# Substitutions in a nanobody designed against glutaredoxin

The starting design is a 124-residue nanobody that rests mainly against helices of its target, glutaredoxin.

Target sequence: MFRIYGKEGCGSCQKLIMVMELLGKEYDYLILGDDFTEDEFEEKFPNKTLLPQVEYDGKYIGNGNETVQYLKEHRIF

Starting design: QVQLQESGGGLVQAGGSLKLSCTASGLTPSMPVQGWFRQIARKKREFVASIEVSTGKTNYLDSVKGRFIISRDDAKNTLYLQMNSLKPEDTAVYYCAALRFVRRGGHSRLSIYWGQGTQVTVSS

Predicted structure:
């Protein structure tokens, strides 16, 4: 299960969601202000300033670009 | 560069059918996953269906499953969406989409190529 931490108006976040949907991958999309706070984000992802930030089964895998690389490396398709 | 062109949209009565086509042209690099998105007025673009080219494996939005059928004609390099039992809520601009690997400095990245869209209007 992918968990995607993003915000409204985030182009990189929307691109990643569309990639997940095209690949048929399950994901949760969490929105800053609605689902988590800036303080919660900083606590969970210290020193990370980019969105999105992504976990797979609770394990941090990276930002949007790093997640795309993760999908390729694990031969998800 | 890859260009995607949709066709087959139009006006149809509720309960009717339409078949959308998407033809790729130009230099056509490997595009292992292709699909359809739609944009309903005042909403974000939403996923409709996808197909993995090598296996034929499909995925569908739950609300269209059983009514819409995605398919490909590899010889014509054409993607299709057969839309049956259409409802007014299916009214949207439908976009063809393809995932592509793009090489940049020895790295591969995923990009989405988009068509320009075709309007589907379902009247009650």
């Amino acid at each position: 299960m992918f968990r995607i931490y993003g915000k409204e108006g985030c182009g990189s976040c929307q691109k990643l969601i569309m990639v997940m949907e095209l690949l048929g991958k399950e994901y949760d999309y969490l929105i800053l202000g609605d689902d988590f706070t800036e303080d919660e984000f900083e606590e969970k992802f210290p020193n990370k300033t980019l969105l999105p930030q992504v976990e797979y089964d609770g394990k941090y895998i990276g930002n949007g670009n790093e997640t795309v690389q993760y999908l390729k490396e694990h031969r998800i398709f | 560069q890859v260009q995607l062109q949709e066709s087959g949209g139009g006006l149809v009565q509720a309960g009717g059918s339409l078949k959308l086509s998407c033809t790729a042209s130009g230099l056509t690099p490997s595009m292992p996953v292709q699909g359809w998105f739609r944009q309903i007025a005042r909403k974000k673009r939403e996923f409709v269906a996808s197909i993995e080219v090598s296996t034929g494996k499909t995925n569908y939005l739950d609300s269209v499953k059983g009514r819409f059928i995605i398919s490909r004609d590899d010889a014509k390099n054409t993607l299709y969406l057969q839309m049956n039992s259409l409802k007014p809520e299916d009214t949207a601009v439908y976009y063809c989409a393809a995932l592509r690997f793009v090489r940049r400095g020895g790295h591969s990245r995923l990009s989405i190529y988009w068509g320009q869209g075709t309007q589907v209007t379902v009247s009650s």

Numbering is sequential along each chain and follows no antibody scheme. Framework residues and all three binding loops (CDR1 to CDR3) cover a hydrophobic patch formed by target Met18, Val19, Leu22 and Leu23. CDR3 also reaches target Lys15, Val68, Lys72 and Phe77.

Every structure and binding effect here is computed rather than measured. Each mutant is built from the best design so far, initially the starting design, and compared with it.

## Serine 50 to tryptophan, serine 108 to tryptophan

Q: What do these tryptophans do in CDR2 and CDR3?

A: They are predicted to diminish binding greatly and are dropped. The serines hydrogen-bond to the target's Leu22 backbone and Lys72, respectively, whereas the mutant has no reliable pose. Either bulky ring might cause crowding.

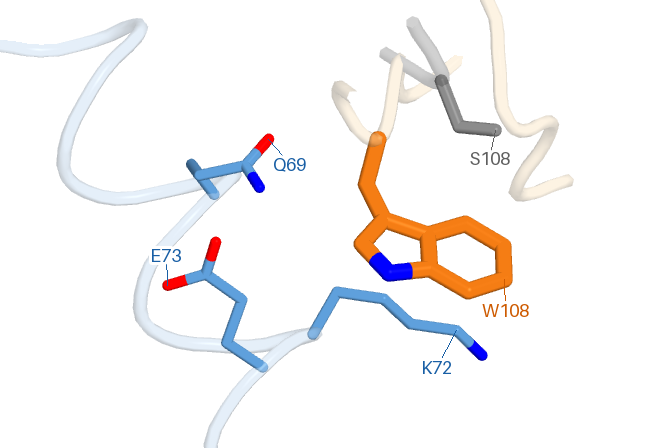
Serine 108 to tryptophan near target Gln69, Lys72 and Glu73, with the old side chain gray, the new orange and target residues blue. Only one of the repeated predictions is pictured each time, with dashes for its possible hydrogen bonds; the text counts only contacts that most of the models share.

## Arginine 103 to valine, serine 108 to alanine

Q: How does this CDR3 pair fare?

A: Predicted affinity is much higher, and both substitutions are kept. Ala108 loses serine's hydrogen bond to target Lys72 but still packs there, and its backbone bonds to target Gln69. Binder Asn59 gains contact with target Gly24. Position 103 has no steady contact before or after, and neither substitution can be credited alone.

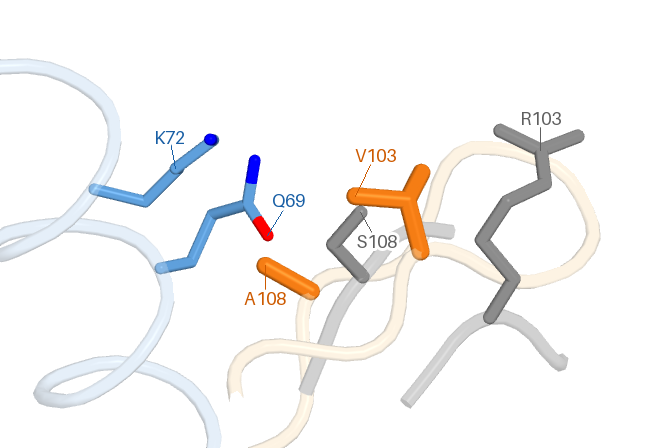
Serine 108 to alanine and arginine 103 to valine, with target Gln69 and Lys72.

## Glutamate 52 to phenylalanine

Q: What follows from an aromatic ring here in CDR2?

A: It is predicted to boost binding and is carried forward. Glutamate makes no steady contact, while phenylalanine packs against target Leu23. The gain may come from that packing, from removing a charge beside a hydrophobic surface, or both.

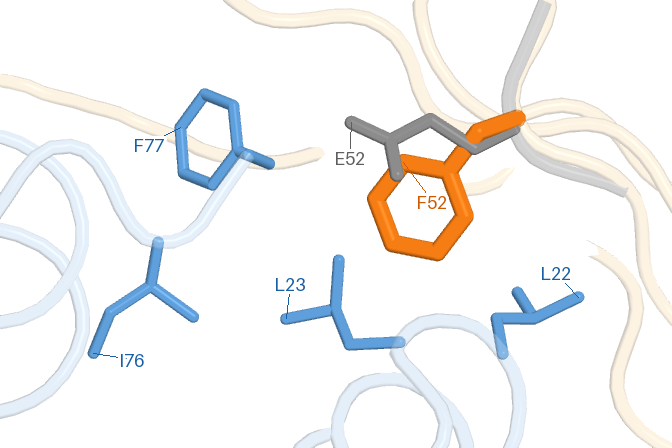
Glutamate 52 to phenylalanine, with target Leu22, Leu23, Ile76 and Phe77.

## Phenylalanine 52 to asparagine, phenylalanine 101 to valine

Q: What happens when both rings go?

A: Predicted affinity is about the same, so the best design so far stands. Asn52 loses target Leu23, and Val101 in CDR3 keeps target Phe77 but loses Lys72. A new hydrogen bond from the binder's Gly106 backbone to that lysine may compensate. Neither ring appears indispensable.

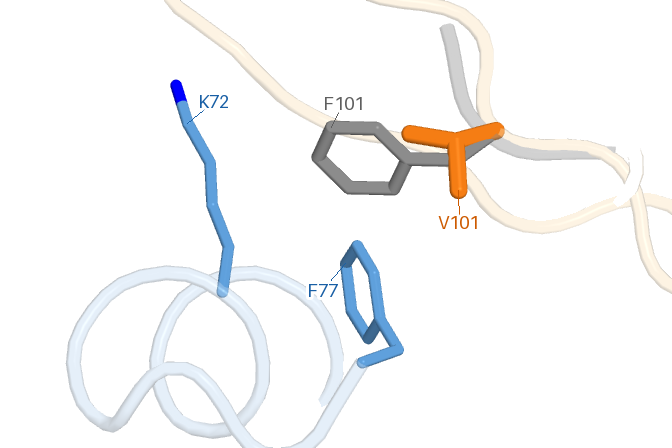
Phenylalanine 101 to valine, with target Lys72 and Phe77.

## Phenylalanine 52 to tyrosine, phenylalanine 101 to threonine

Q: How do hydroxyl-bearing side chains compare?

A: The pair is predicted to be harmless but no better, and is not kept. Tyr52 still packs on target Leu23 and adds hydrogen bonds to the backbone of target Leu23 and Ile76. Thr101 retains target Phe77 but gives up Lys72, so gains and losses may cancel.

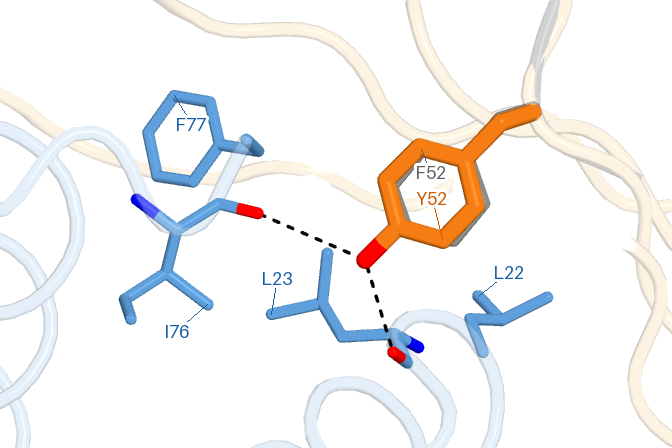
Phenylalanine 52 to tyrosine, with target Leu22, Leu23, Ile76 and Phe77.

## Leucine 110 to phenylalanine, serine 111 to glutamine

Q: What comes of enlarging these CDR3 neighbors?

A: The mutant performs about equally in silico and is set aside. Phe110 preserves leucine's backbone bond to target Lys15 and its packing on Val68 and Phe77, adding Val19 and Leu71. Gln111 loses serine's faint touch on target Lys15. There seems to be room for a ring, without evident reward.

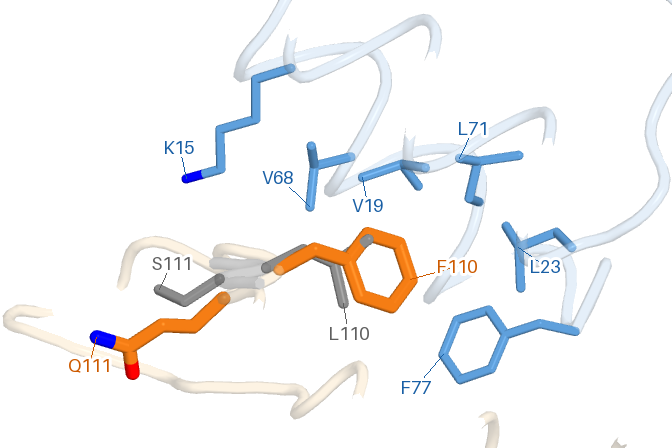
Leucine 110 to phenylalanine and serine 111 to glutamine, with target Lys15, Val19, Val68, Leu71 and Phe77.

## Leucine 99 to tyrosine, valine 103 to glutamate

Q: How do a ring and a charge fare in CDR3?

A: Predicted affinity is far lower, and both are discarded. Leu99 packs against target Leu22 and Leu23, while Val103 only grazes target Lys72. The mutant cannot be placed with confidence. Crowding by tyrosine is plausible, though glutamate may contribute.

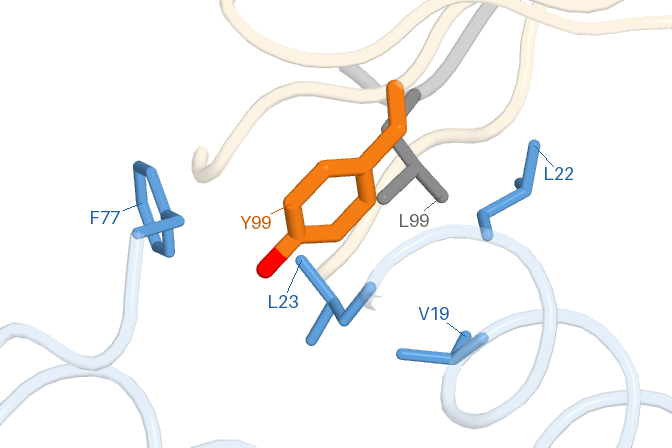
Leucine 99 to tyrosine, with target Val19, Leu22, Leu23 and Phe77.

## Phenylalanine 52 to valine, alanine 108 to valine

Q: What does valine do at these sites?

A: The mutant underperforms in silico and is not kept. Val52 loses target Leu23. Val108 retains alanine's contacts with target Gln69 and Lys72 and adds Val68, but binder Leu110 loses target Phe77. Since the Asn52 mutant tolerates losing Leu23, the branched Val108 may be unsettling CDR3, though the pair leaves this unresolved.

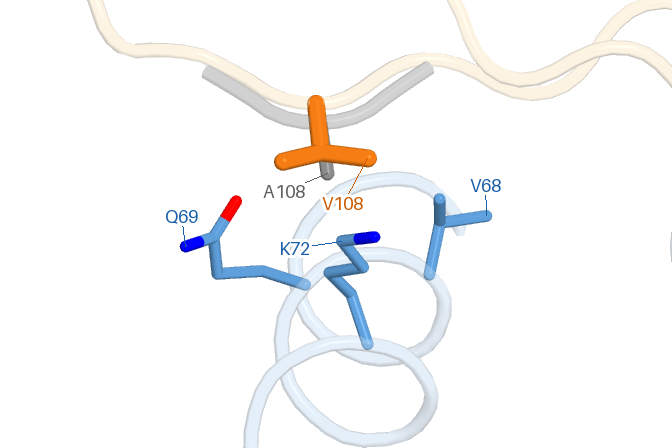
Alanine 108 to valine, with target Val68, Gln69 and Lys72.

## Serine 30 to asparagine, arginine 109 to tyrosine

Q: What is the effect of this CDR1 and CDR3 pair?

A: It is predicted to be helpful, and both substitutions join the best design so far. The contacts do not explain why: before and after, position 30 has no steady partner and position 109 only brushes target Val68.

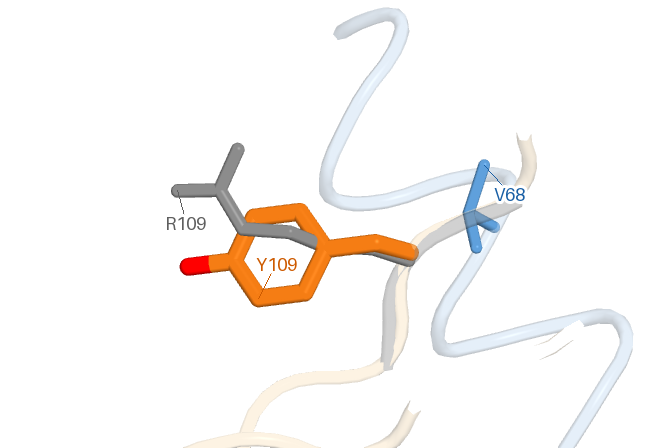
Arginine 109 to tyrosine, with target Val68.

## Isoleucine 112 to phenylalanine

Q: How does a ring compare at this CDR3 position?

A: It is predicted to diminish binding sharply, so isoleucine stays. Both side chains pack against target Met18, Val19 and Leu22, and binder Leu99 even gains target Val19. These contacts do not account for the loss; perhaps a flat ring fits this helix less well than a branched chain.

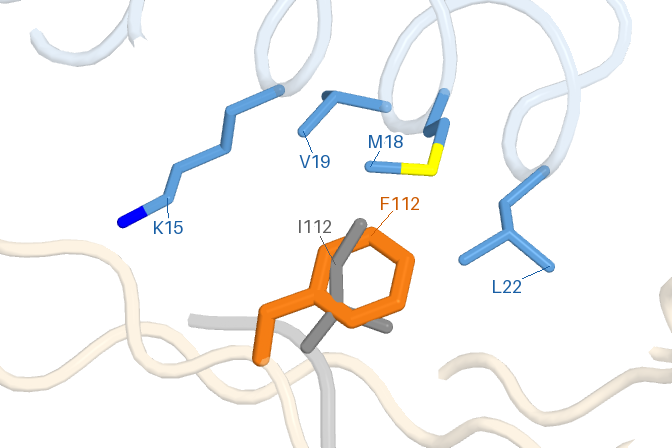
Isoleucine 112 to phenylalanine, with target Lys15, Met18, Val19 and Leu22.

## Serine 50 to methionine, phenylalanine 52 to tryptophan

Q: What does added bulk do in CDR2?

A: The mutant underperforms by a wide margin in silico and is dropped. Met50 packs on target Leu22 and Leu23 but lacks serine's hydrogen bond. Trp52 keeps target Leu23 and adds Phe77. Binder Phe47 and Asn59 lose target Leu22 and Gly24, respectively, suggesting that the bulk displaces neighboring residues.

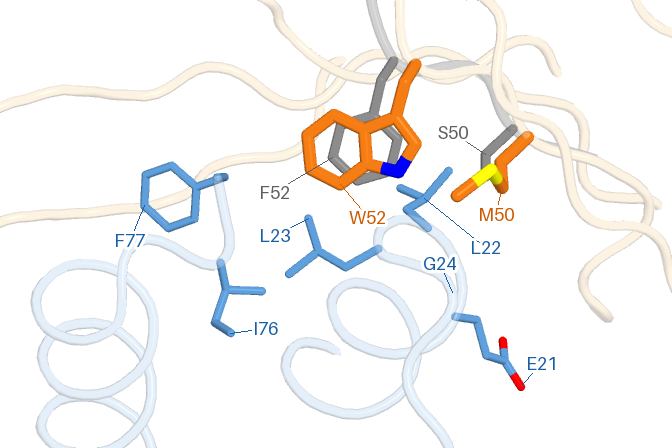
Phenylalanine 52 to tryptophan and serine 50 to methionine, with target Glu21, Leu22, Leu23, Gly24, Ile76 and Phe77.

## Glycine 35 to alanine, phenylalanine 52 to leucine

Q: How do these aliphatic replacements in CDR1 and CDR2 fare?

A: They are predicted to be very harmful and are not kept. Gly35 lies just within reach of target Leu22, and Phe52 rests on target Leu23; the mutant yields no dependable pose. Position 35 may lack room for a methyl group, but leucine's part cannot be separated.

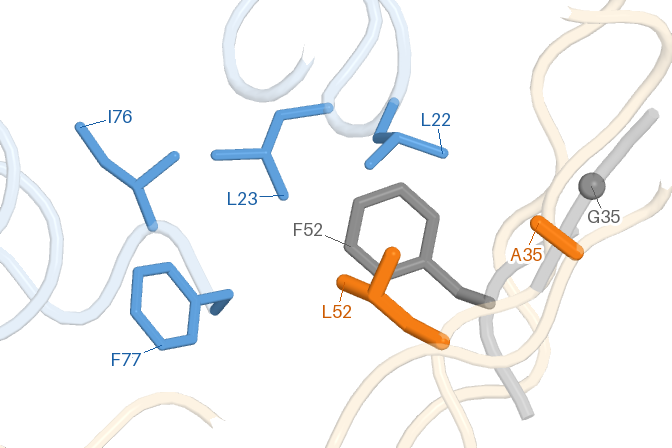
Phenylalanine 52 to leucine and glycine 35 to alanine, with target Leu22, Leu23, Ile76 and Phe77.

## Phenylalanine 52 to tyrosine

Q: What does this substitution do alone?

A: Predicted affinity is essentially unchanged, so phenylalanine stays. Tyrosine keeps the packing on target Leu23, bonds to its backbone and reaches target Phe77. Binder Lys44 also forms a salt bridge with target Glu8. The new polar contacts may only repay the cost of shedding water.

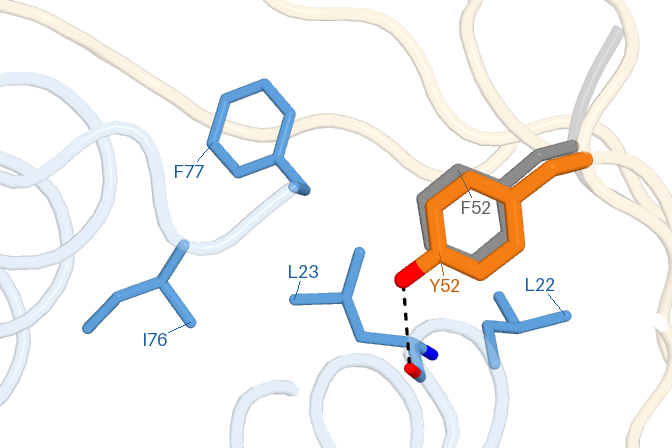
Phenylalanine 52 to tyrosine, with target Leu22, Leu23, Ile76 and Phe77.

## Serine 50 to glycine

Q: What happens without this CDR2 side chain?

A: Its removal is predicted to diminish binding, so serine stays. Both the hydrogen bond and the packing with target Leu22 disappear. Binder Leu110 loses target Val19 and Ile112 loses target Leu22, although Leu99 gains target Val19. Serine probably helps seat the surrounding interface.

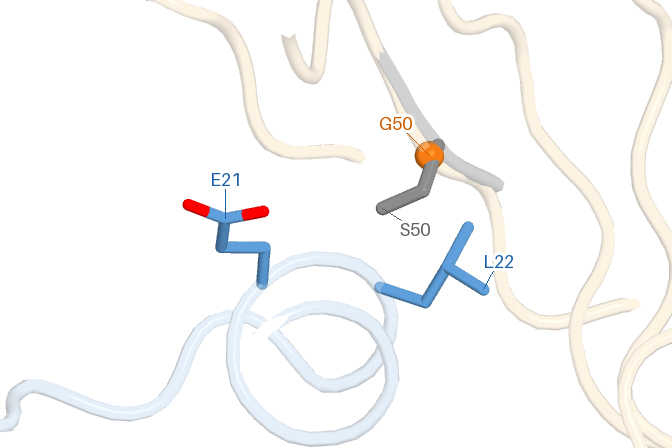
Serine 50 to glycine, with target Glu21 and Leu22.

## Serine 50 to glutamine, leucine 110 to tyrosine

Q: How do larger polar residues fare here?

A: Predicted affinity is lower, and neither is kept. Gln50 retains the bond to target Leu22 but not the packing. Tyr110 keeps its backbone bond to target Lys15, but leaves Phe77 and reaches Leu16, Gly64 and Asn65. Binder Pro32 and Val33 gain contacts, while Phe37, Phe47 and Phe52 lose target Met18, Glu21 and Leu23, respectively. Either substitution could be shifting the binder.

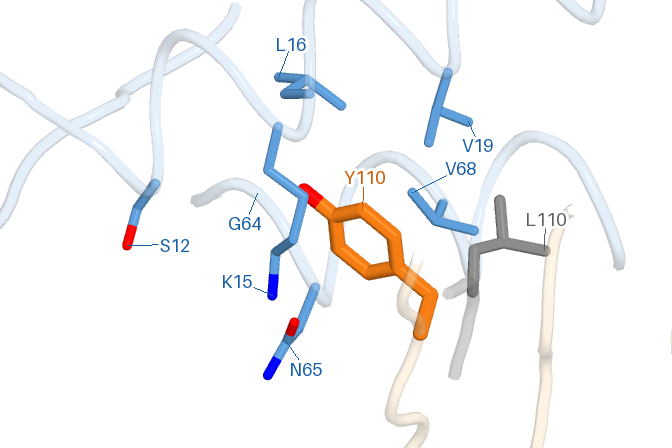
Leucine 110 to tyrosine, with target Lys15, Leu16, Val19, Gly64, Asn65 and Val68.

## Leucine 110 to valine, serine 111 to isoleucine

Q: What do beta-branched side chains do here in CDR3?

A: They are predicted to be neutral and are not adopted. Val110 loses target Phe77 but keeps Val19, Val68 and the backbone bond to Lys15. Ile111 has no steady contact, where serine skims target Lys15. Nearby binder residues gain and lose contacts, perhaps evening out.

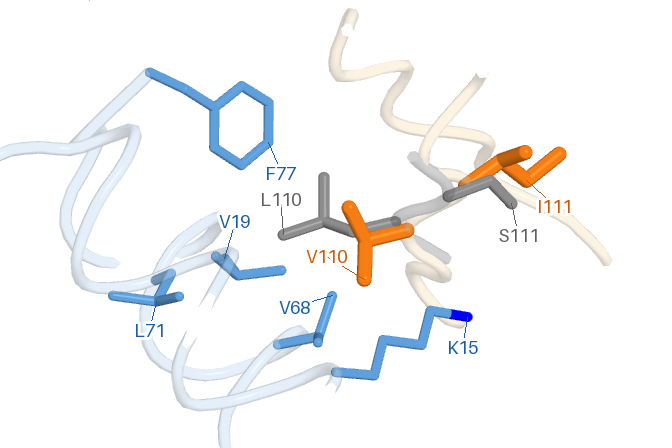
Leucine 110 to valine and serine 111 to isoleucine, with target Lys15, Val19, Val68, Leu71 and Phe77.

## The resulting design and what the target wants

The overall best carries serine 30 to asparagine, glutamate 52 to phenylalanine, arginine 103 to valine, serine 108 to alanine and arginine 109 to tyrosine. It far outperforms the starting design in silico, with a confidently predicted interface.

Final design: QVQLQESGGGLVQAGGSLKLSCTASGLTPNMPVQGWFRQIARKKREFVASIFVSTGKTNYLDSVKGRFIISRDDAKNTLYLQMNSLKPEDTAVYYCAALRFVVRGGHAYLSIYWGQGTQVTVSS

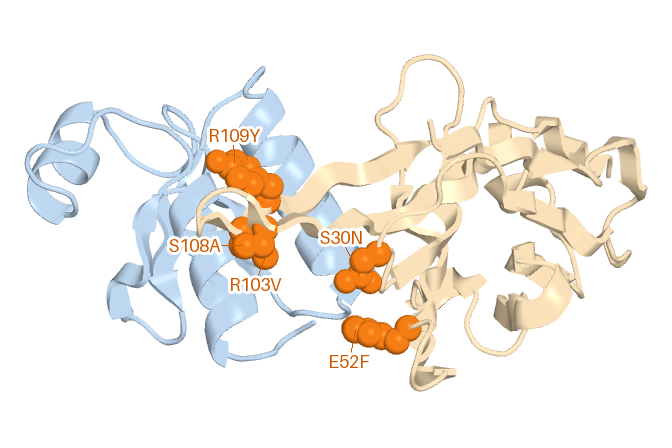
The final complex, with the target pale blue, the binder pale orange and side chains that differ from the start as orange spheres.

The predictions favor close hydrophobic cover of target Met18, Val19, Leu22 and Leu23. Binder Leu99 and Ile112 supply it, alongside Val33, Phe37, Phe47 and Trp114, which are untested. At binder position 50 they favor a small hydrogen-bonding serine against target Leu22, and at 52 phenylalanine or tyrosine over glutamate.

Beside target Gln69 and Lys72, they favor the small Ala108, introduced together with Val103. Binder position 110 suits leucine, valine or phenylalanine, each with a backbone bond to target Lys15, while 101 tolerates smaller residues against target Phe77. Asn30 and Tyr109 are favored as a pair, for unclear reasons.

The clearest things to avoid in the binder are phenylalanine at 112 and glycine at 50. Paired substitutions also cast doubt on added bulk at 35, 50, 99 and 108. Extra contacts alone do not reliably raise predicted affinity.